# Side-chain chemistry at a nanobody interface with TusB

This site on TusB, a sulfurtransferase complex subunit from Oceanospirillales, places tryptophan and leucine side chains beside several carboxylates. A binder has to cover the nonpolar surface while leaving the charged groups with either water or a polar partner.

Target sequence: MTTLHLILASSASGIAALPELTAPGDAILLASDGCYLFPEIPDSVPCYVLSQDAAVRGLSYPQDVRLIQDEEWLNLTLSFDNQVSWL

Starting nanobody sequence: QVQLVESGGGLVQAGGSLRLSCAASGSIFGIFNMGWYRQAPGKQRELVAAIFDDGRITYADSVKGRFTISRDNAKNTVYLQMNSLKPGDTAVYYCNLWQREGGYLYNYWGQGTQVTVSS

Here is the predicted structure of the unmutated complex.
Amino acid sequence: MTTLHLILASSASGIAALPELTAPGDAILLASDGCYLFPEIPDSVPCYVLSQDAAVRGLSYPQDVRLIQDEEWLNLTLSFDNQVSWL
Amino acid sequence: QVQLVESGGGLVQAGGSLRLSCAASGSIFGIFNMGWYRQAPGKQRELVAAIFDDGRITYADSVKGRFTISRDNAKNTVYLQMNSLKPGDTAVYYCNLWQREGGYLYNYWGQGTQVTVSS
Repeated sequence: MTTLHLILASSASGIAALPELTAPGDAILLASDGCYLFPEIPDSVPCYVLSQDAAVRGLSYPQDVRLIQDEEWLNLTLSFDNQVSWL
Repeated sequence: QVQLVESGGGLVQAGGSLRLSCAASGSIFGIFNMGWYRQAPGKQRELVAAIFDDGRITYADSVKGRFTISRDNAKNTVYLQMNSLKPGDTAVYYCNLWQREGGYLYNYWGQGTQVTVSS
């Protein structure tokens, strides 16, 4: 069972359990204030960022991080068995 | 918080029609994005249709020409008209809503409604 982890939390404490709950085949999607939490994200799985949320915050990321639009998020969801939000 | 309530599912013979509704209530501000997903037993979830806040609409190839998504903004309700139903359309249909307010993304899922198409 694979999970897309939607990171919406405003602080690292909101994702403290993320490394323990991330499994092979999972992915991370940063949105809202979760865009600030990139340094806290496990590097064992792919990382995506909603481009609109990053843009309004003035954030940029290393080239191996994929910035995606909302439409791409809909398609990305299809690649996983479920989606879980981290607040 | 936002609550999504799907309705209109049921049992129908192949070739028949159903109309699904997804009513959103709670902290909804302005125009929002909504989509329908479906999941059959033992299969991955798939996008069926989406309608965006700017009016753009997208459909899965497997339903184009048979399904129509529409929205009533006054009622915060989205509809999925499903015509020419096939047994392969049998699934639980889920409603998804997302919107942005003040730079924040809000994303909600419904509990799903069963659609069963008999041959």

Every structure and outcome here reflects a computational view of the interface, and none is a laboratory measurement. Numbering is sequential along each chain and follows no antibody scheme. Each step makes substitutions in the binder and compares the variant with the current lead.

## CDR2 and the helix bearing target Glu71

Placed in the starting design, F52I and R56F shift predicted binding very favorably. Binder Arg56 gives up a salt bridge with target Glu71, and Phe56 lies against both that glutamate and target Leu74. The smaller binder Ile52 keeps the Glu71 contact of Phe52 but leaves Leu74. Nonpolar coverage may be worth more here than an exposed ion pair, although neither substitution is isolated. Both are carried forward.

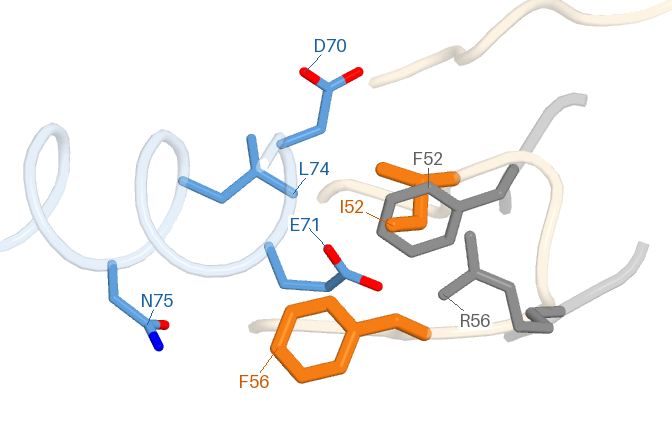
F52I and R56F beside target Glu71 and Leu74, with old side chains gray, new ones orange and target residues blue. Dashes in these pictures mark polar contacts in a single prediction; the text follows the consensus of the predictions, so the two can differ.

The pairing of F56N with T58K is a predicted loser by a wide margin. Binder Asn56 hydrogen-bonds to target Glu71 but no longer covers Leu74, while binder Lys58 gives up threonine's contact with target Leu78 and forms a salt bridge with Glu71. The new polar bonds apparently fail to replace the ring's packing, and the lead stands.

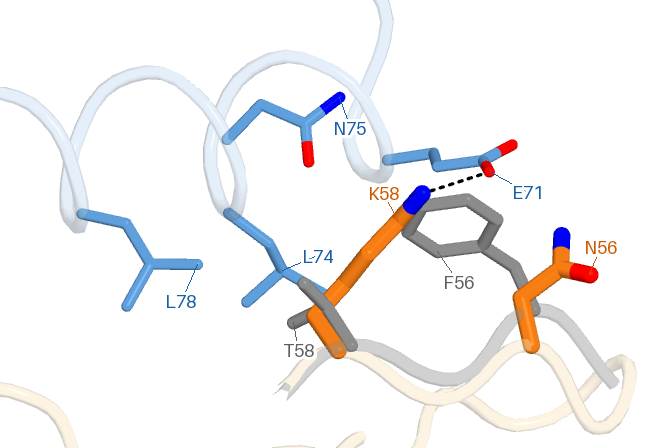
F56N and T58K near target Glu71, Leu74 and Leu78.

F56N with Y104V probably makes a far worse binder. The step removes the ring lying on target Glu71 and Leu74, along with the CDR3 tyrosine that hydrogen-bonds to target Asp33. The variant cannot be placed reliably on the target, so its contacts are unknown, and it is dropped.

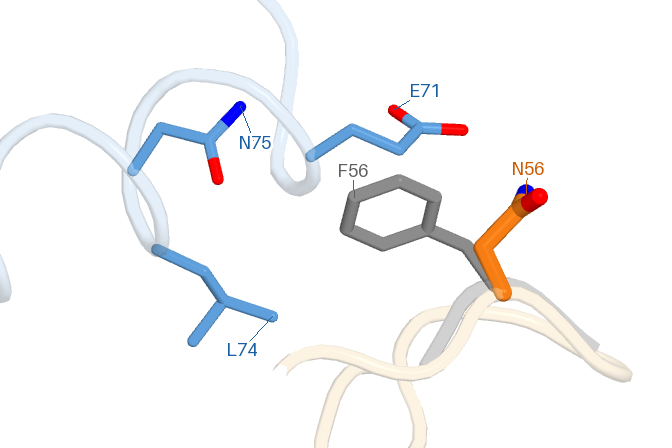
F56N, overlaid on the earlier design's pose, near target Glu71, Leu74 and Asn75.

## CDR3 and CDR2 around target Trp73 and Leu74

Once I57T and W98F are made, the binder is expected to grip more loosely than the current lead, which is retained. Binder Trp98 hydrogen-bonds to target Asp70 and rests on Trp73 and Leu74. Phenylalanine, lacking the indole NH, loses that bond and the Leu74 contact, though it reaches target Leu6. These losses are a plausible cause, since binder position 57 makes no lasting contact in either form.

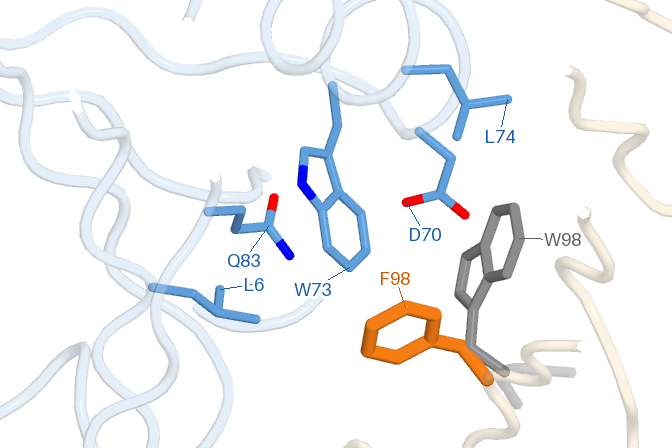
W98F among target Leu6, Asp70, Trp73 and Leu74.

The computed verdict on D54S with F56Y is essentially unchanged binding. Binder Ser54 removes a negative charge close to target Glu71, and binder Tyr56 preserves the ring's packing while adding a hydrogen bond to target Asn75. Both look helpful, but water may blunt their effect. Neither is kept.

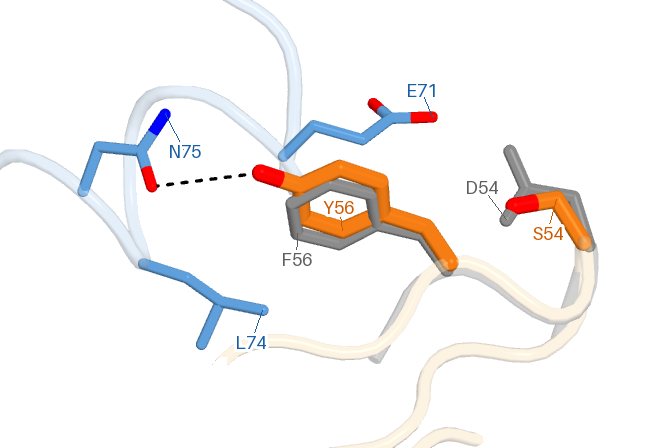
D54S and F56Y beside target Glu71, Leu74 and Asn75.

Introduced into the current lead, G103H and L105E shift predicted binding very unfavorably and are discarded. In the lead, binder Gly103 makes a backbone hydrogen bond to target Arg57, and binder Leu105 nestles against target Leu8 and Trp73. No dependable arrangement emerges for the variant. Histidine may crowd the loop, and a carboxylate would be costly to bury among nonpolar groups.

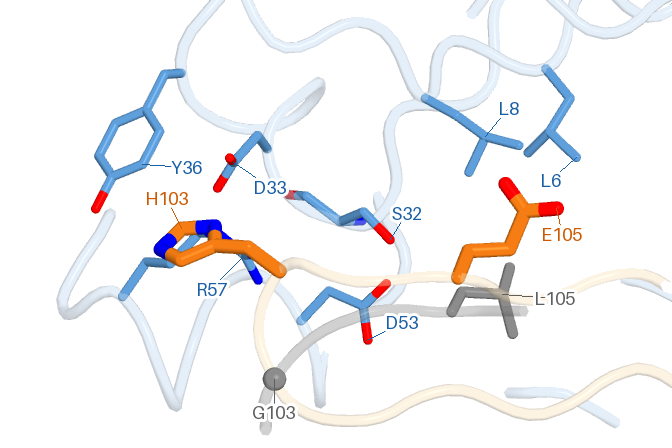
G103H and L105E, overlaid on the earlier design's pose, near target Leu8, Ser32 and Arg57.

## The flanks at target Asn75 and Asp33

T58K with N107E is a predicted winner and becomes the current lead. Binder Lys58 retains threonine's contacts with target Leu74 and Leu78 and adds a hydrogen bond to Asn75, whereas binder Glu107 only grazes target Ser85. Elsewhere, binder Phe32 in CDR1 settles onto target Asp70 and Trp73. The gain may be spread across the interface and cannot be assigned to either substitution.

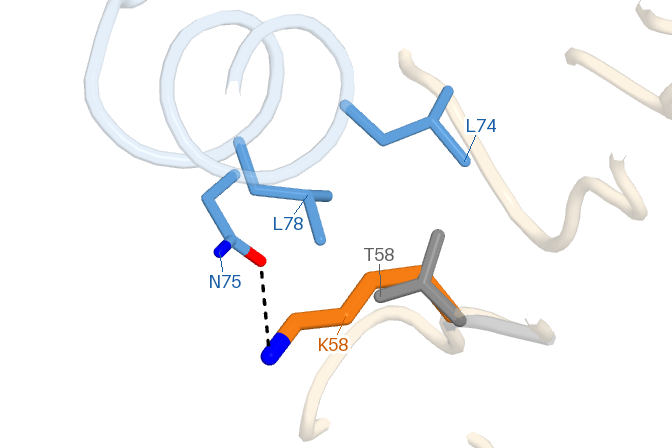
T58K beside target Leu74, Asn75 and Leu78.

N33L with Y104V is probably neutral for binding. In CDR1, binder Leu33 packs against target Trp73 and Leu74, where asparagine hardly reaches. Binder Val104, however, loses the tyrosine's hydrogen bond and packing with target Asp33. A gain and a loss may cancel, or both may be small. The lead is unchanged.

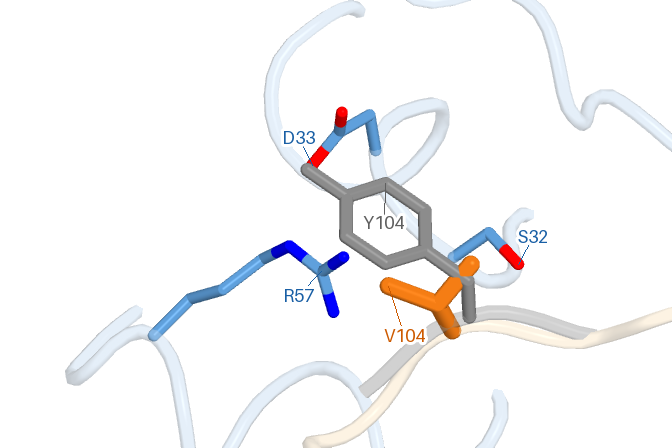
Y104V near target Ser32, Asp33 and Arg57.

With I52T and Y104W in place, the modelled grip is far looser, and the pair is rejected. Binder Ile52 by now contacts target Asp70, Glu71 and Leu74, while the smaller, more polar threonine merely brushes Leu74. Binder Trp104 lies against target Ser32 and Asp33 without the tyrosine's hydrogen bond. Lost CDR2 packing is a likely cause, though the bulkier ring may contribute.

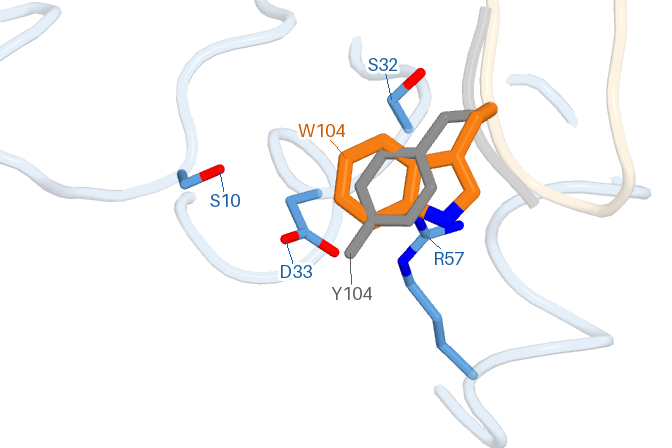
Y104W near target Ser10, Ser32, Asp33 and Arg57.

For K58T with E101V, the prediction is about the same binding, so the lead stays. The restored binder Thr58 matches lysine's contacts with target Leu74, Asn75 and Leu78, and binder position 101 has no stable partner before or after. Lysine's charge therefore seems dispensable, unless the valine masks its loss.

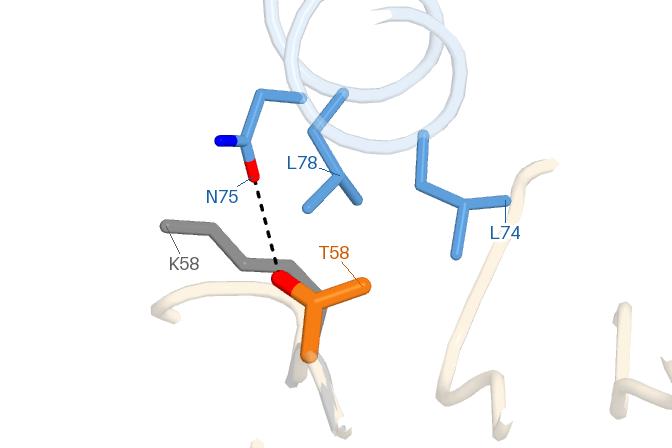
K58T beside target Leu74, Asn75 and Leu78.

## CDR3 between target Leu8 and Asp53

R100K and L105I together move predicted binding sharply downward and are not kept. Binder Lys100 preserves arginine's salt bridges with target Asp53 and Asp70, and binder Ile105 still meets target Leu8 and Trp73 while reaching further nonpolar residues. These local contacts do not explain the drop. The binder shifts as a whole, however, and its Phe32 leaves target Asp70 and Trp73, which suggests that side-chain shape in CDR3 influences how the other loops sit.

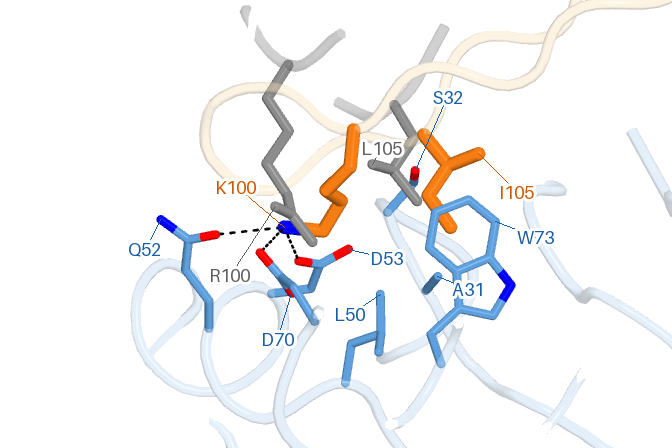
R100K and L105I among target Leu50, Gln52, Asp53, Asp70 and Trp73.

Y104A with L105S is a heavy loser in predicted binding. Binder Ala104 abandons target Asp33, and binder Ser105 exchanges leucine's packing on target Leu8 and Trp73 for a hydrogen bond to Asp53. Binder Phe32 again loses its contacts. Such small side chains probably leave nonpolar surface uncovered, and the lead is retained.

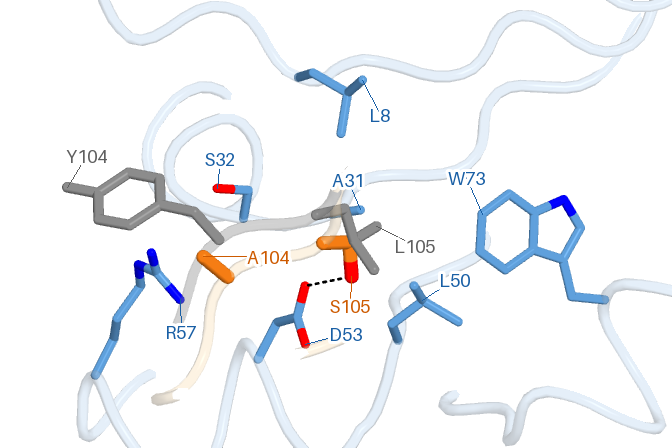
Y104A and L105S near target Leu8, Ser32, Asp53 and Trp73.

## CDR1 and the surrounding polar contacts

N33L with E101I probably yields a better binder, and both substitutions enter the current lead. Binder Leu33 again replaces a marginal asparagine contact with packing on target Trp73 and Leu74, this time with binder Tyr104 intact. That packing is the visible explanation. Binder Ile101 makes no persistent contact, but removing a negative charge near an acidic site could also help.

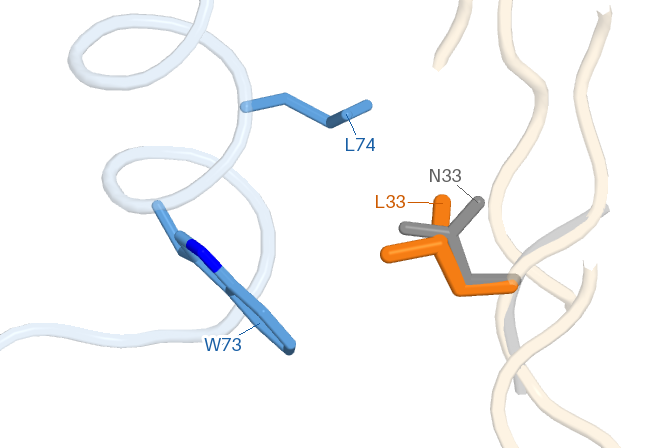
N33L beside target Trp73 and Leu74.

After Y59R and Y104T, the binder is expected to hold about as tightly as the current lead. Binder position 59 only skims target Leu78 with either side chain. Binder Thr104 gives up target Asp33 and hydrogen-bonds to target Arg57 instead, so this position appears to accept some alternatives to tyrosine. Neither substitution is adopted.

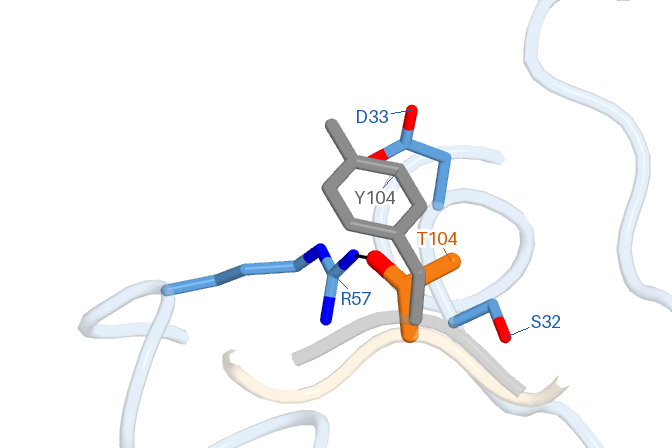
Y104T near target Ser32, Asp33 and Arg57.

The modelled verdict on K58S with R100Q is reduced binding. Binder Gln100 offers a hydrogen bond to target Asp53 in place of arginine's salt bridges with Asp53 and Asp70. The short binder Ser58 loses target Asn75 and Leu78, and binder Leu33 also loses its packing. Weaker charge pairing and reduced coverage may both matter, and the lead stands.

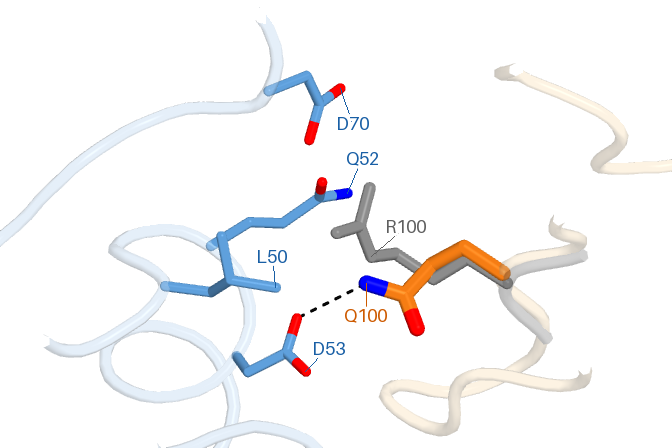
R100Q among target Leu50, Gln52, Asp53 and Asp70.

L33I and E107D, placed in the current lead, shift predicted binding unfavorably and are set aside. Binder Ile33 touches target Trp73 and Leu74 just as leucine does, and the shorter binder Asp107 loses only a glancing contact with target Ser85. The contacts offer little explanation, although isoleucine's branching near the backbone may fit less well.

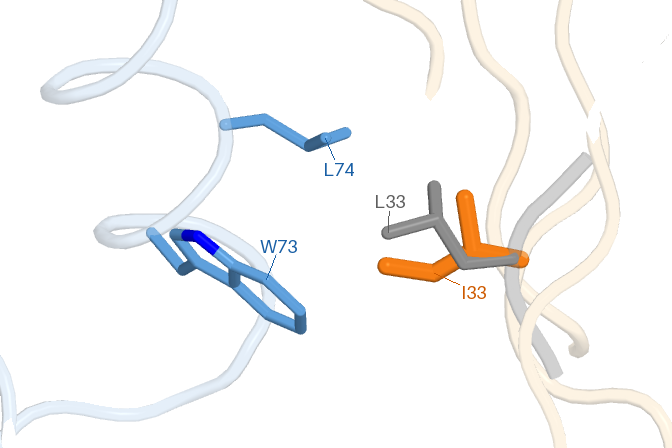
L33I beside target Trp73 and Leu74.

## The assembled interface

The best design overall carries N33L, F52I, R56F, T58K, E101I and N107E. It is predicted to bind far better than the starting design, and its interface is modelled with confidence.

Final sequence: QVQLVESGGGLVQAGGSLRLSCAASGSIFGIFLMGWYRQAPGKQRELVAAIIDDGFIKYADSVKGRFTISRDNAKNTVYLQMNSLKPGDTAVYYCNLWQRIGGYLYEYWGQGTQVTVSS

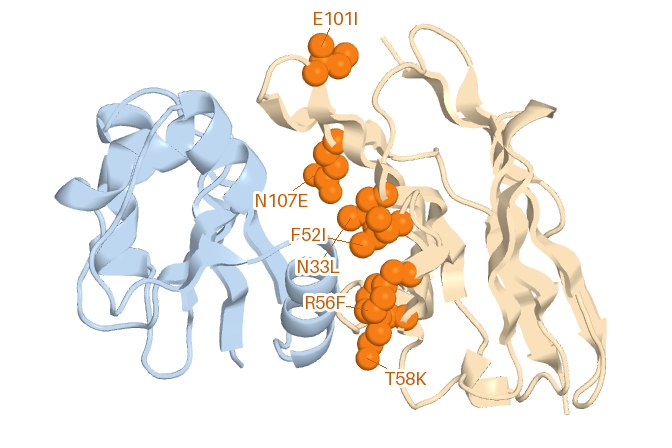
The final complex, with the target pale blue, the binder pale orange and side chains that differ from the start as orange spheres.

The predictions favor a binder that covers the target helix from Asp70 to Leu78 with largely nonpolar side chains. On the binder, that means Phe32 and Leu33 in CDR1, Ile52 and an aromatic ring at 56 in CDR2, and lysine or threonine at 58 to reach target Asn75 and Leu78. In CDR3, they favor Trp98 and Leu105 against target Leu8 and Trp73, Arg100 between target Asp53 and Asp70, and Gly103 beside target Arg57. Binder position 104 appears more permissive, with valine and threonine each replacing tyrosine in a neutral variant.

Because the substitutions come in pairs, these preferences remain inferences. The predictions argue against small polar residues at binder positions 52, 56 and 105, a negative charge at 105, and loss of the positive charge at 100. Even conservative replacements at 33, 98, 100 and 105 appear in variants predicted to bind worse, and an added hydrogen bond does not seem to repay the loss of packing on the target's nonpolar patch.